Substitutions in a minibinder against a Panagrolaimidae protein-disulfide reductase

The starting design is a 79-residue minibinder that rests two helices and its N-terminal loop against a protein-disulfide reductase from Panagrolaimidae. All structures and outcomes here come from computation, not from experiment.

Target sequence: MASLFTDIPLKRNGGGAATAEDLKGKMVALYFSAHWCPPCREFTPKLKKFYEEAVNAGLEIVFISWDNTAKDQEAYLNKAHGNWLYIPHGDAGIEKLNKKYNMRGVPWLVLLNNDGSKAINDVVDDVEDLTVKDALKKWADKVV

Starting binder: WSYDENISDEEFAERYMREQEEAEDEARRDLLEEGRENGLSAEEVEEKLRLFREMFYGSFERLARKRGIEDLEDRFFAQ

The binder's second helix supplies most of the contact, running from the target's Trp36 and Trp66, past the loop around Val106, to the acidic Asp122, Asp125 and Glu128. The first helix reaches the target's Arg41 and Thr69, and the N-terminal loop meets its Glu42. Each round alters the running best, initially this design, and only improvements are carried forward.

Round 1 tries L51W + M55E. Binder Leu51 grazes the target's Trp66, while Met55 lies against the target's Trp36, Trp66 and Gly105. The variant should bind less tightly than the running best. The new tryptophan finds no steady partner, and the glutamate loses Gly105. A charge between aromatic rings may be costly, although the two effects are not separated.

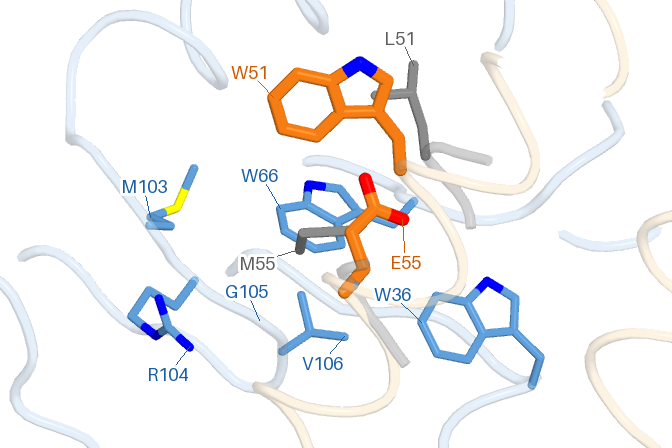
L51W + M55E near target Trp36, Trp66 and Gly105, with old side chains gray, new ones orange and target residues blue. In every panel, a dashed line is a polar contact in that particular model; the description keeps to bonds found in a majority of the models.

Round 2 tries W1S + R62K. Binder Trp1 has no steady contact, while Arg62 hydrogen-bonds to the target's Pro107 backbone and forms a salt bridge with its Asp122. In the model the pair appears to enhance binding, and both substitutions are kept. Lysine preserves both interactions and adds packing against target Trp108, and the serine brushes target Glu42. Binder Met55 and Ser59 also gain contacts, so a snugger second helix may contribute.

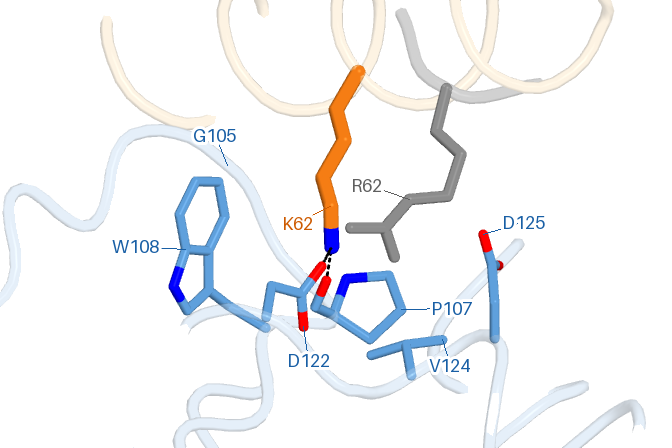
R62K with target Pro107, Trp108 and Asp122.

Round 3 makes E19N, replacing a glutamate that touches the target's Pro38 and pairs with its Arg41. The predicted outcome is essentially no change in affinity, so the running best stands. Asparagine loses the salt bridge and only skims Pro38, suggesting that these contacts add little.

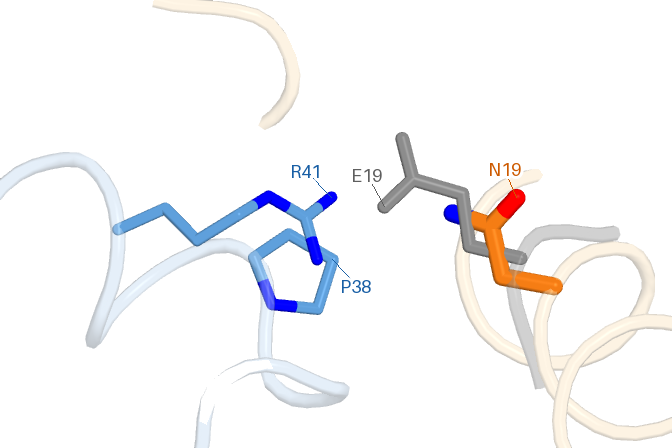
E19N with target Pro38 and Arg41.

Round 4 tries Y3L + D30S. Binder Tyr3 rests on target Pro38, and binder Asp30 sits near the like charge of target Asp72. With these substitutions, the binder is predicted to bind more tightly, and both carry forward. The leucine has no steady contact, and the serine lightly touches target Thr69 and Asp72. Relief of charge repulsion is a plausible reason, but neither substitution is tested alone.

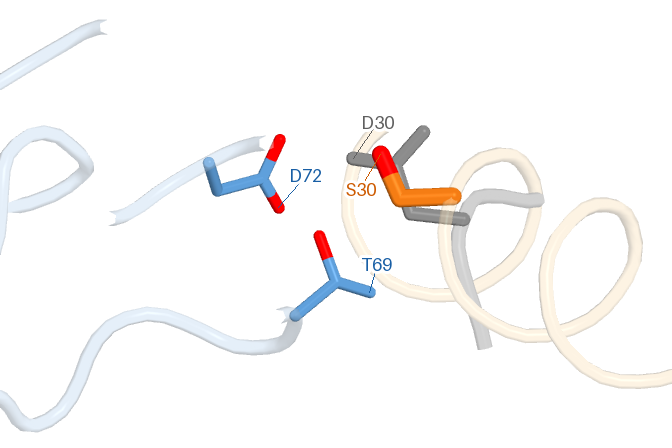
D30S with target Thr69 and Asp72.

Round 5 makes L31W, at a leucine that packs against the target's Asn68. The binder is now expected to bind less readily. Tryptophan keeps that packing and adds a hydrogen bond to the Asn68 backbone, but binder Glu34 loses target Thr69. The larger ring may displace a more useful neighboring contact.

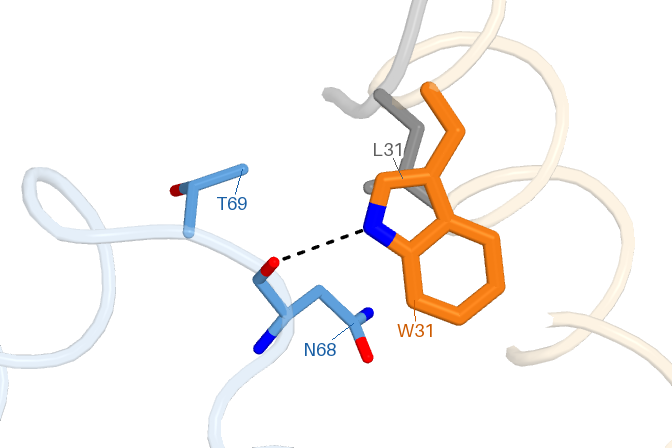
L31W with target Asn68 and Thr69.

Round 6 makes K62R, reverting the lysine that contacts the target's Pro107, Trp108 and Asp122. This variant should bind less tightly than the running best. Arginine forms salt bridges with target Asp122 and Asp125 and touches Val124, but gives up the backbone hydrogen bond and Trp108. This isolates a preference for lysine, probably a matter of fit, since both side chains are positive.

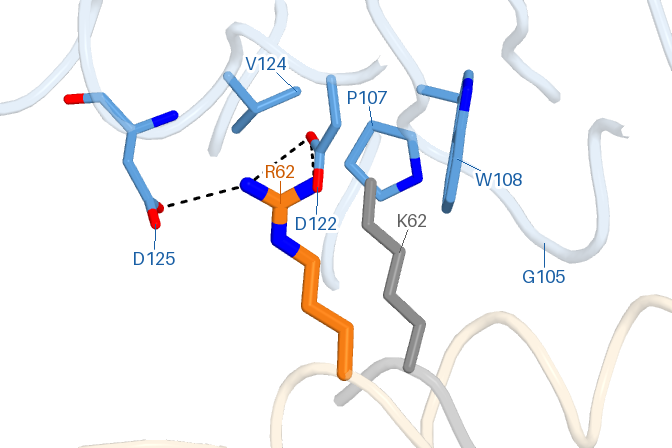
K62R with target Pro107, Trp108, Asp122 and Asp125.

Round 7 makes E34R, reversing the charge of a glutamate that lies against the target's Thr69. As modeled, it appears to impair binding severely. Arginine only grazes target Asn68 and His89, and binder Leu31, Met55 and Ser59 all lose some packing. Such scattered losses suggest a disturbance in how the whole binder sits.

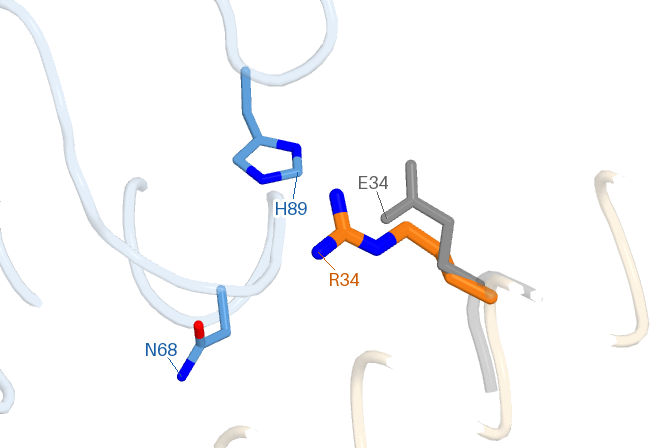
E34R with target Asn68 and His89, the old binder laid onto the new pose.

Round 8 makes F56Y, where the binder's phenylalanine leans on the target's Trp36. The prediction is a gain of affinity, and the tyrosine joins the running best. It leans on the same tryptophan, so the contacts do not explain why the added hydroxyl helps.

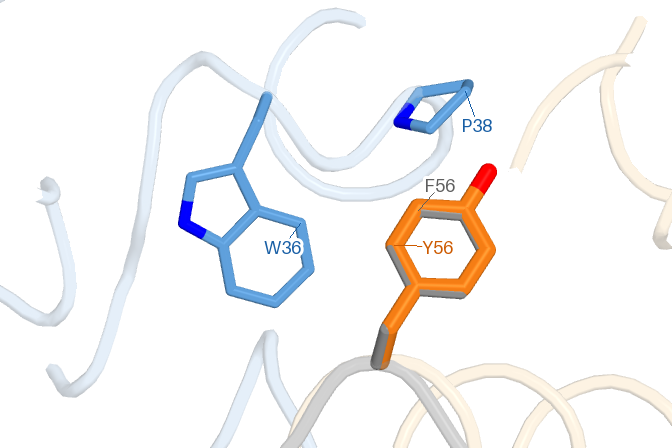
F56Y with target Trp36 and Pro38.

Round 9 tries Y16F + S59T. Binder Tyr16 has no steady target contact, while Ser59 fits against the target's Gly105 and Val106 and hydrogen-bonds to the Val106 backbone. With this pair, the modeled binder appears to bind less tightly. The phenylalanine also lacks a partner, and threonine keeps the hydrogen bond but loses the packing. Its extra methyl group may hinder a close approach.

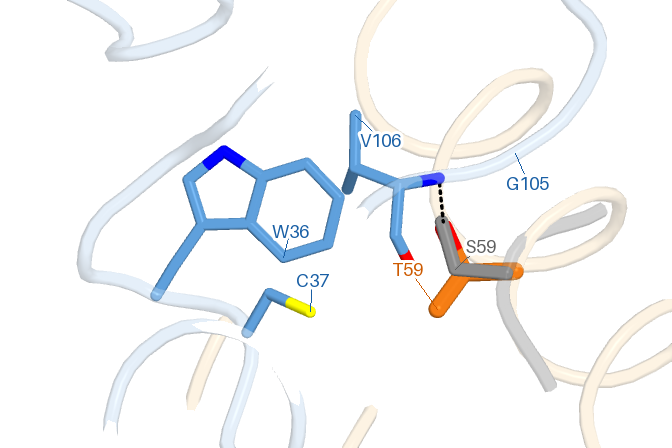
S59T with target Gly105 and Val106.

Round 10 tries S2V + M55N. Binder Ser2 touches target Pro39 and hydrogen-bonds to target Glu42 through both backbone and side chain. Binder Met55 by now spans the target's Trp36, Trp66, Met103, Arg104 and Gly105. The resulting binder is predicted to bind less readily. Valine trades the serine's contacts for target Pro38, and asparagine reaches only the tryptophans. Either loss could be responsible.

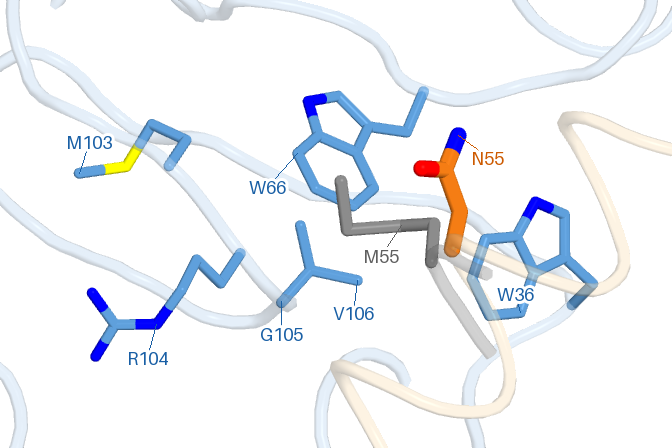
M55N with target Trp36, Trp66 and Met103 through Val106.

Round 11 combines S2V + S59T, replacing the serines that hydrogen-bond to the target's Glu42 and Val106. The variant should bind far less tightly than the running best. Valine loses the Glu42 bonds, and threonine keeps its backbone bond without the packing. Binder Leu3 gains contact with target Pro39 and Glu42, but this seems not to offset weakening two separate anchors.

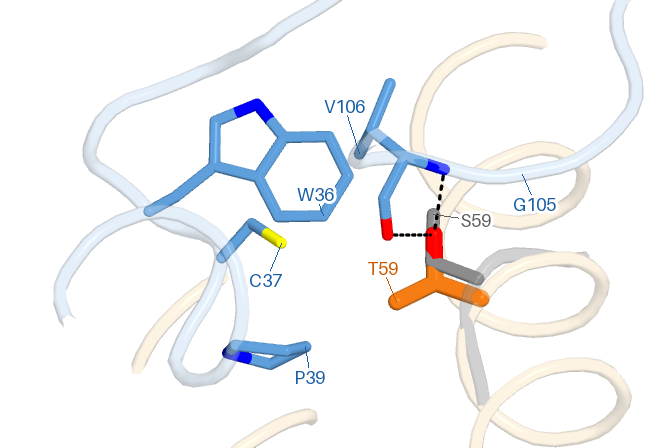
S59T with target Trp36, Pro39, Gly105 and Val106.

Round 12 tries S2V + I7V. Binder Ser2 holds the target's Pro39 and Glu42, whereas binder Ile7 has no lasting contact. Modeled together, the substitutions appear to impair binding. Position 7 stays off the interface, and Val2 again moves to target Pro38, which points to the lost hydrogen bonds as the likelier cause.

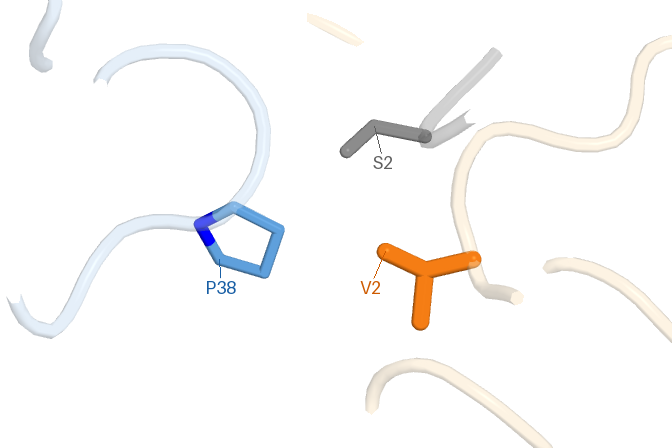
S2V with target Pro38, the old binder laid onto the new pose.

Round 13 tries M55N + S59T, at two binder residues that both lie against the target loop around Gly105. The predicted outcome is a loss of affinity. Asparagine retains only the target's Trp36 and Trp66, while threonine touches its Trp36 and Val106 and keeps the backbone bond. Neither reaches Gly105, suggesting a looser fit along that loop.

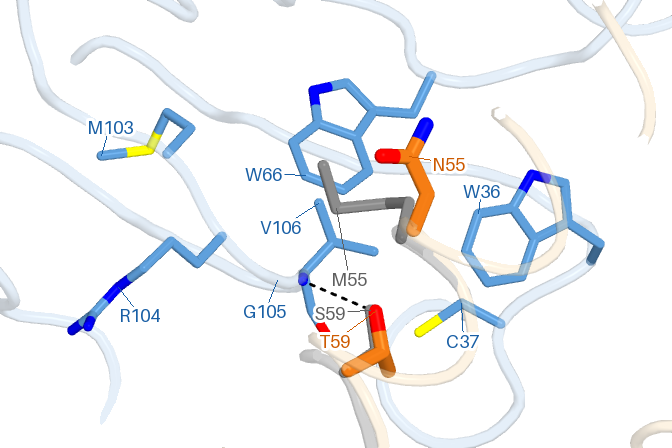
M55N + S59T with target Trp36, Trp66, Gly105 and Val106.

Round 14 tries E24D + S59T. Binder Glu24 has no steady partner, and Ser59 sits against the target's Gly105 and Val106. With these changes, the binder is expected to hold the target less tightly. The aspartate makes no steady contact either, while threonine keeps Val106 and loses Gly105, making it the likelier cause.

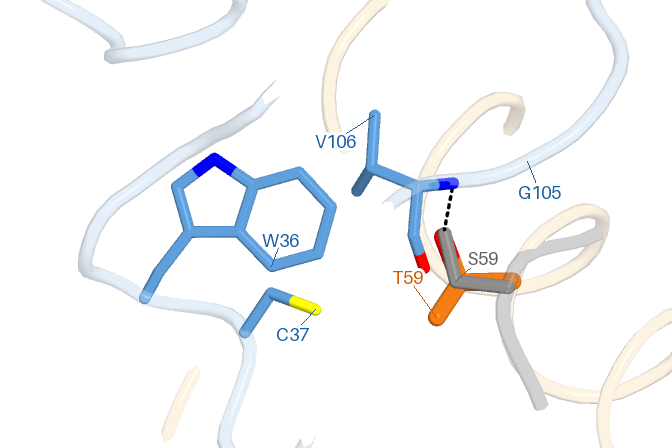
S59T with target Trp36, Cys37, Gly105 and Val106.

Round 15 makes S59T alone, at the same serine beside the target's Gly105 and Val106. The binder is now computed to bind less readily. Threonine keeps its bond and packing with Val106 but loses Gly105, as in every variant that contains it. This substitution is thus unfavorable by itself, probably because a branched side chain fits poorly so near the target's backbone.

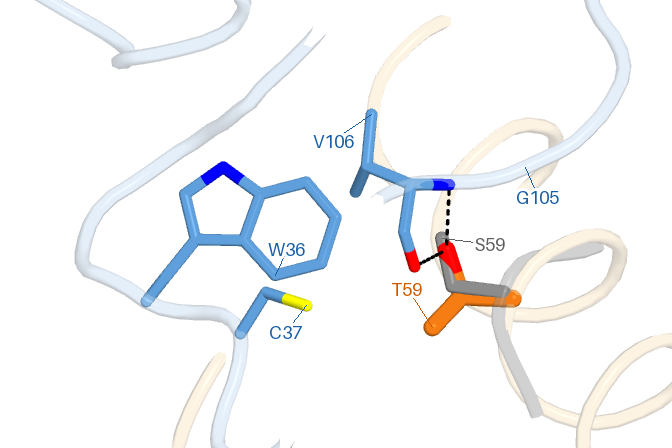
S59T beside target Gly105 and Val106.

Round 16 tries M55Q + K62Y. Binder Met55 links the target's Trp36 and Trp66 to the Gly105 loop, and binder Lys62 engages the target's Pro107, Trp108 and Asp122. The variant should bind less tightly than the running best. Glutamine keeps only Trp36 and Trp66. Tyrosine retains Trp108, loses Pro107 and replaces the salt bridge with a hydrogen bond. The pose also shifts, and binder Lys66 loses target Glu128, so the cost may be spread widely.

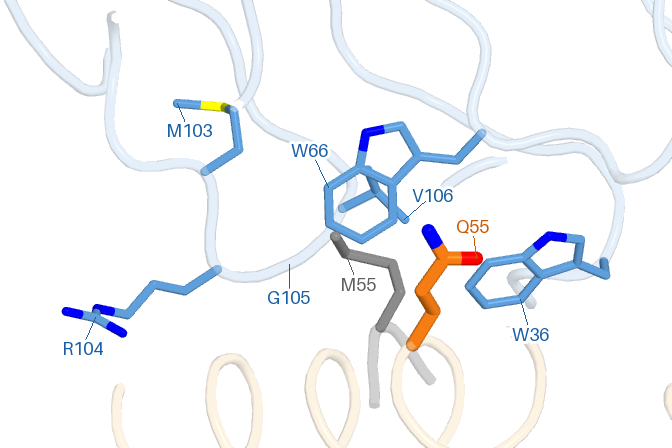
M55Q with target Trp36, Trp66, Met103 and Gly105.

Round 17 makes S2F, changing only the serine that touches the target's Pro39 and bonds to its Glu42. In the model this appears to impair binding. Like valine, phenylalanine settles on target Pro38 without those bonds, supporting the inference that hydrophobic contact is a poor exchange for polar pairing here.

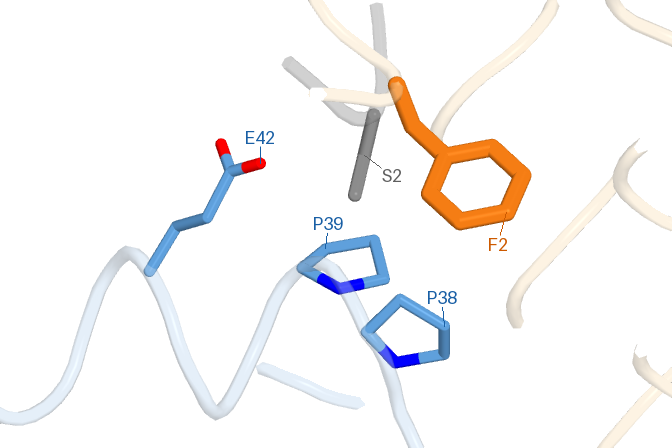
S2F with target Pro38, Pro39 and Glu42.

Round 18 tries L31F + L51A, at leucines that respectively rest on the target's Asn68 and brush its Trp66. The computed outcome is a loss of affinity. Both contacts persist, and binder Phe52 now reaches Asn68 as well, so the contacts offer no clear explanation.

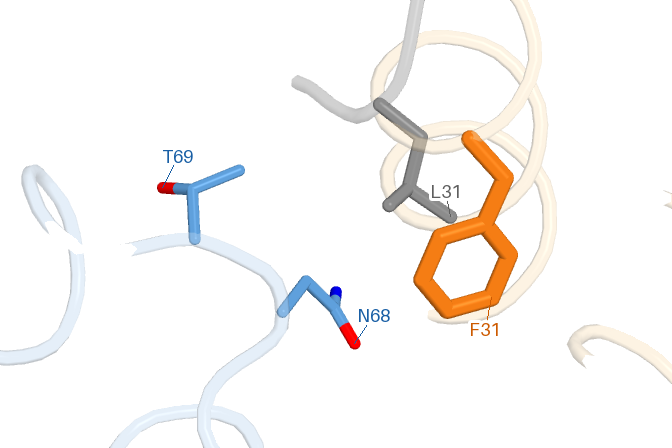
L31F with target Asn68 and Thr69.

Round 19 tries S30H + E34T. Binder Ser30 skims the target's Thr69 and Asp72, and binder Glu34 lies against that same threonine. The binder is now predicted to bind far less readily. It cannot be placed reliably on the target, so its new contacts are unknown and neither substitution can be singled out.

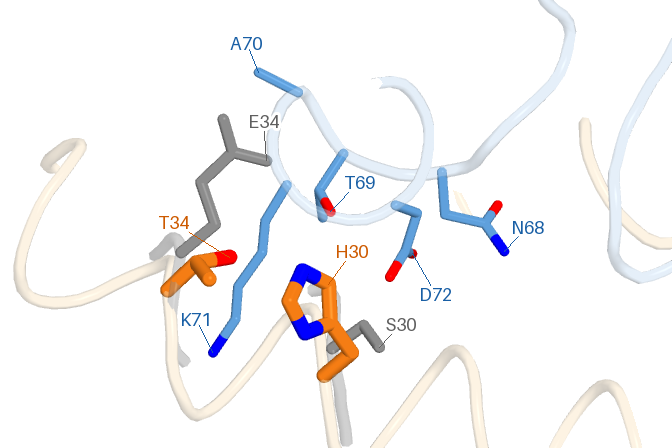
S30H + E34T with target Thr69 and Asp72, the variant laid onto the earlier design's pose.

The best design overall is the one from round 8, carrying W1S + Y3L + D30S + F56Y + R62K. It is predicted to bind far better than the start, with a confidently modeled interface.

Final binder: SSLDENISDEEFAERYMREQEEAEDEARRSLLEEGRENGLSAEEVEEKLRLFREMYYGSFEKLARKRGIEDLEDRFFAQ

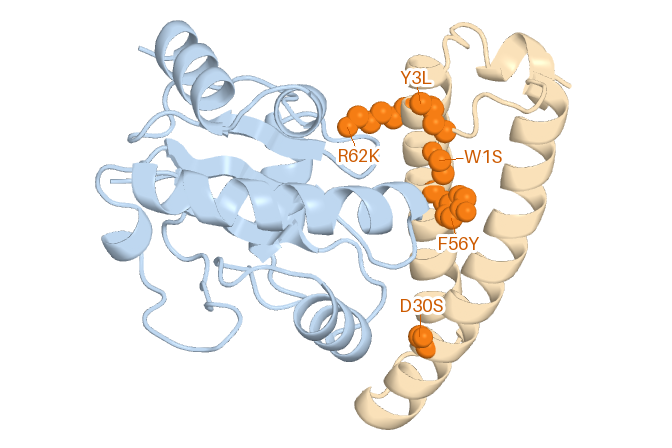
The final complex, with the target pale blue, the binder pale orange and side chains that differ from the start as orange spheres.

The predictions favor a binder whose second helix fits closely along the target. They favor methionine at 55, long and nonpolar enough to reach from the target's Trp36 and Trp66 to its Gly105 loop, and tyrosine over phenylalanine at 56. Position 59 suits a small serine bonded to the target's Val106 backbone, and 62 suits a lysine engaging its Pro107, Trp108 and Asp122. Binder Phe52 and Leu63 add packing and Lys66 adds salt bridges, though these positions are never varied.

Around that core, the predictions favor serine at binder position 2 to bond with target Glu42, leucine at 31 and glutamate at 34 against target Asn68 and Thr69, and, more tentatively, a small neutral residue at 30 near target Asp72. The choices to avoid are hydrophobic residues at 2, arginine at 34 or 62, threonine at 59 and probably bulky aromatics at 31. Polar or charged replacements at 55 also look unfavorable, although each is seen only alongside another substitution.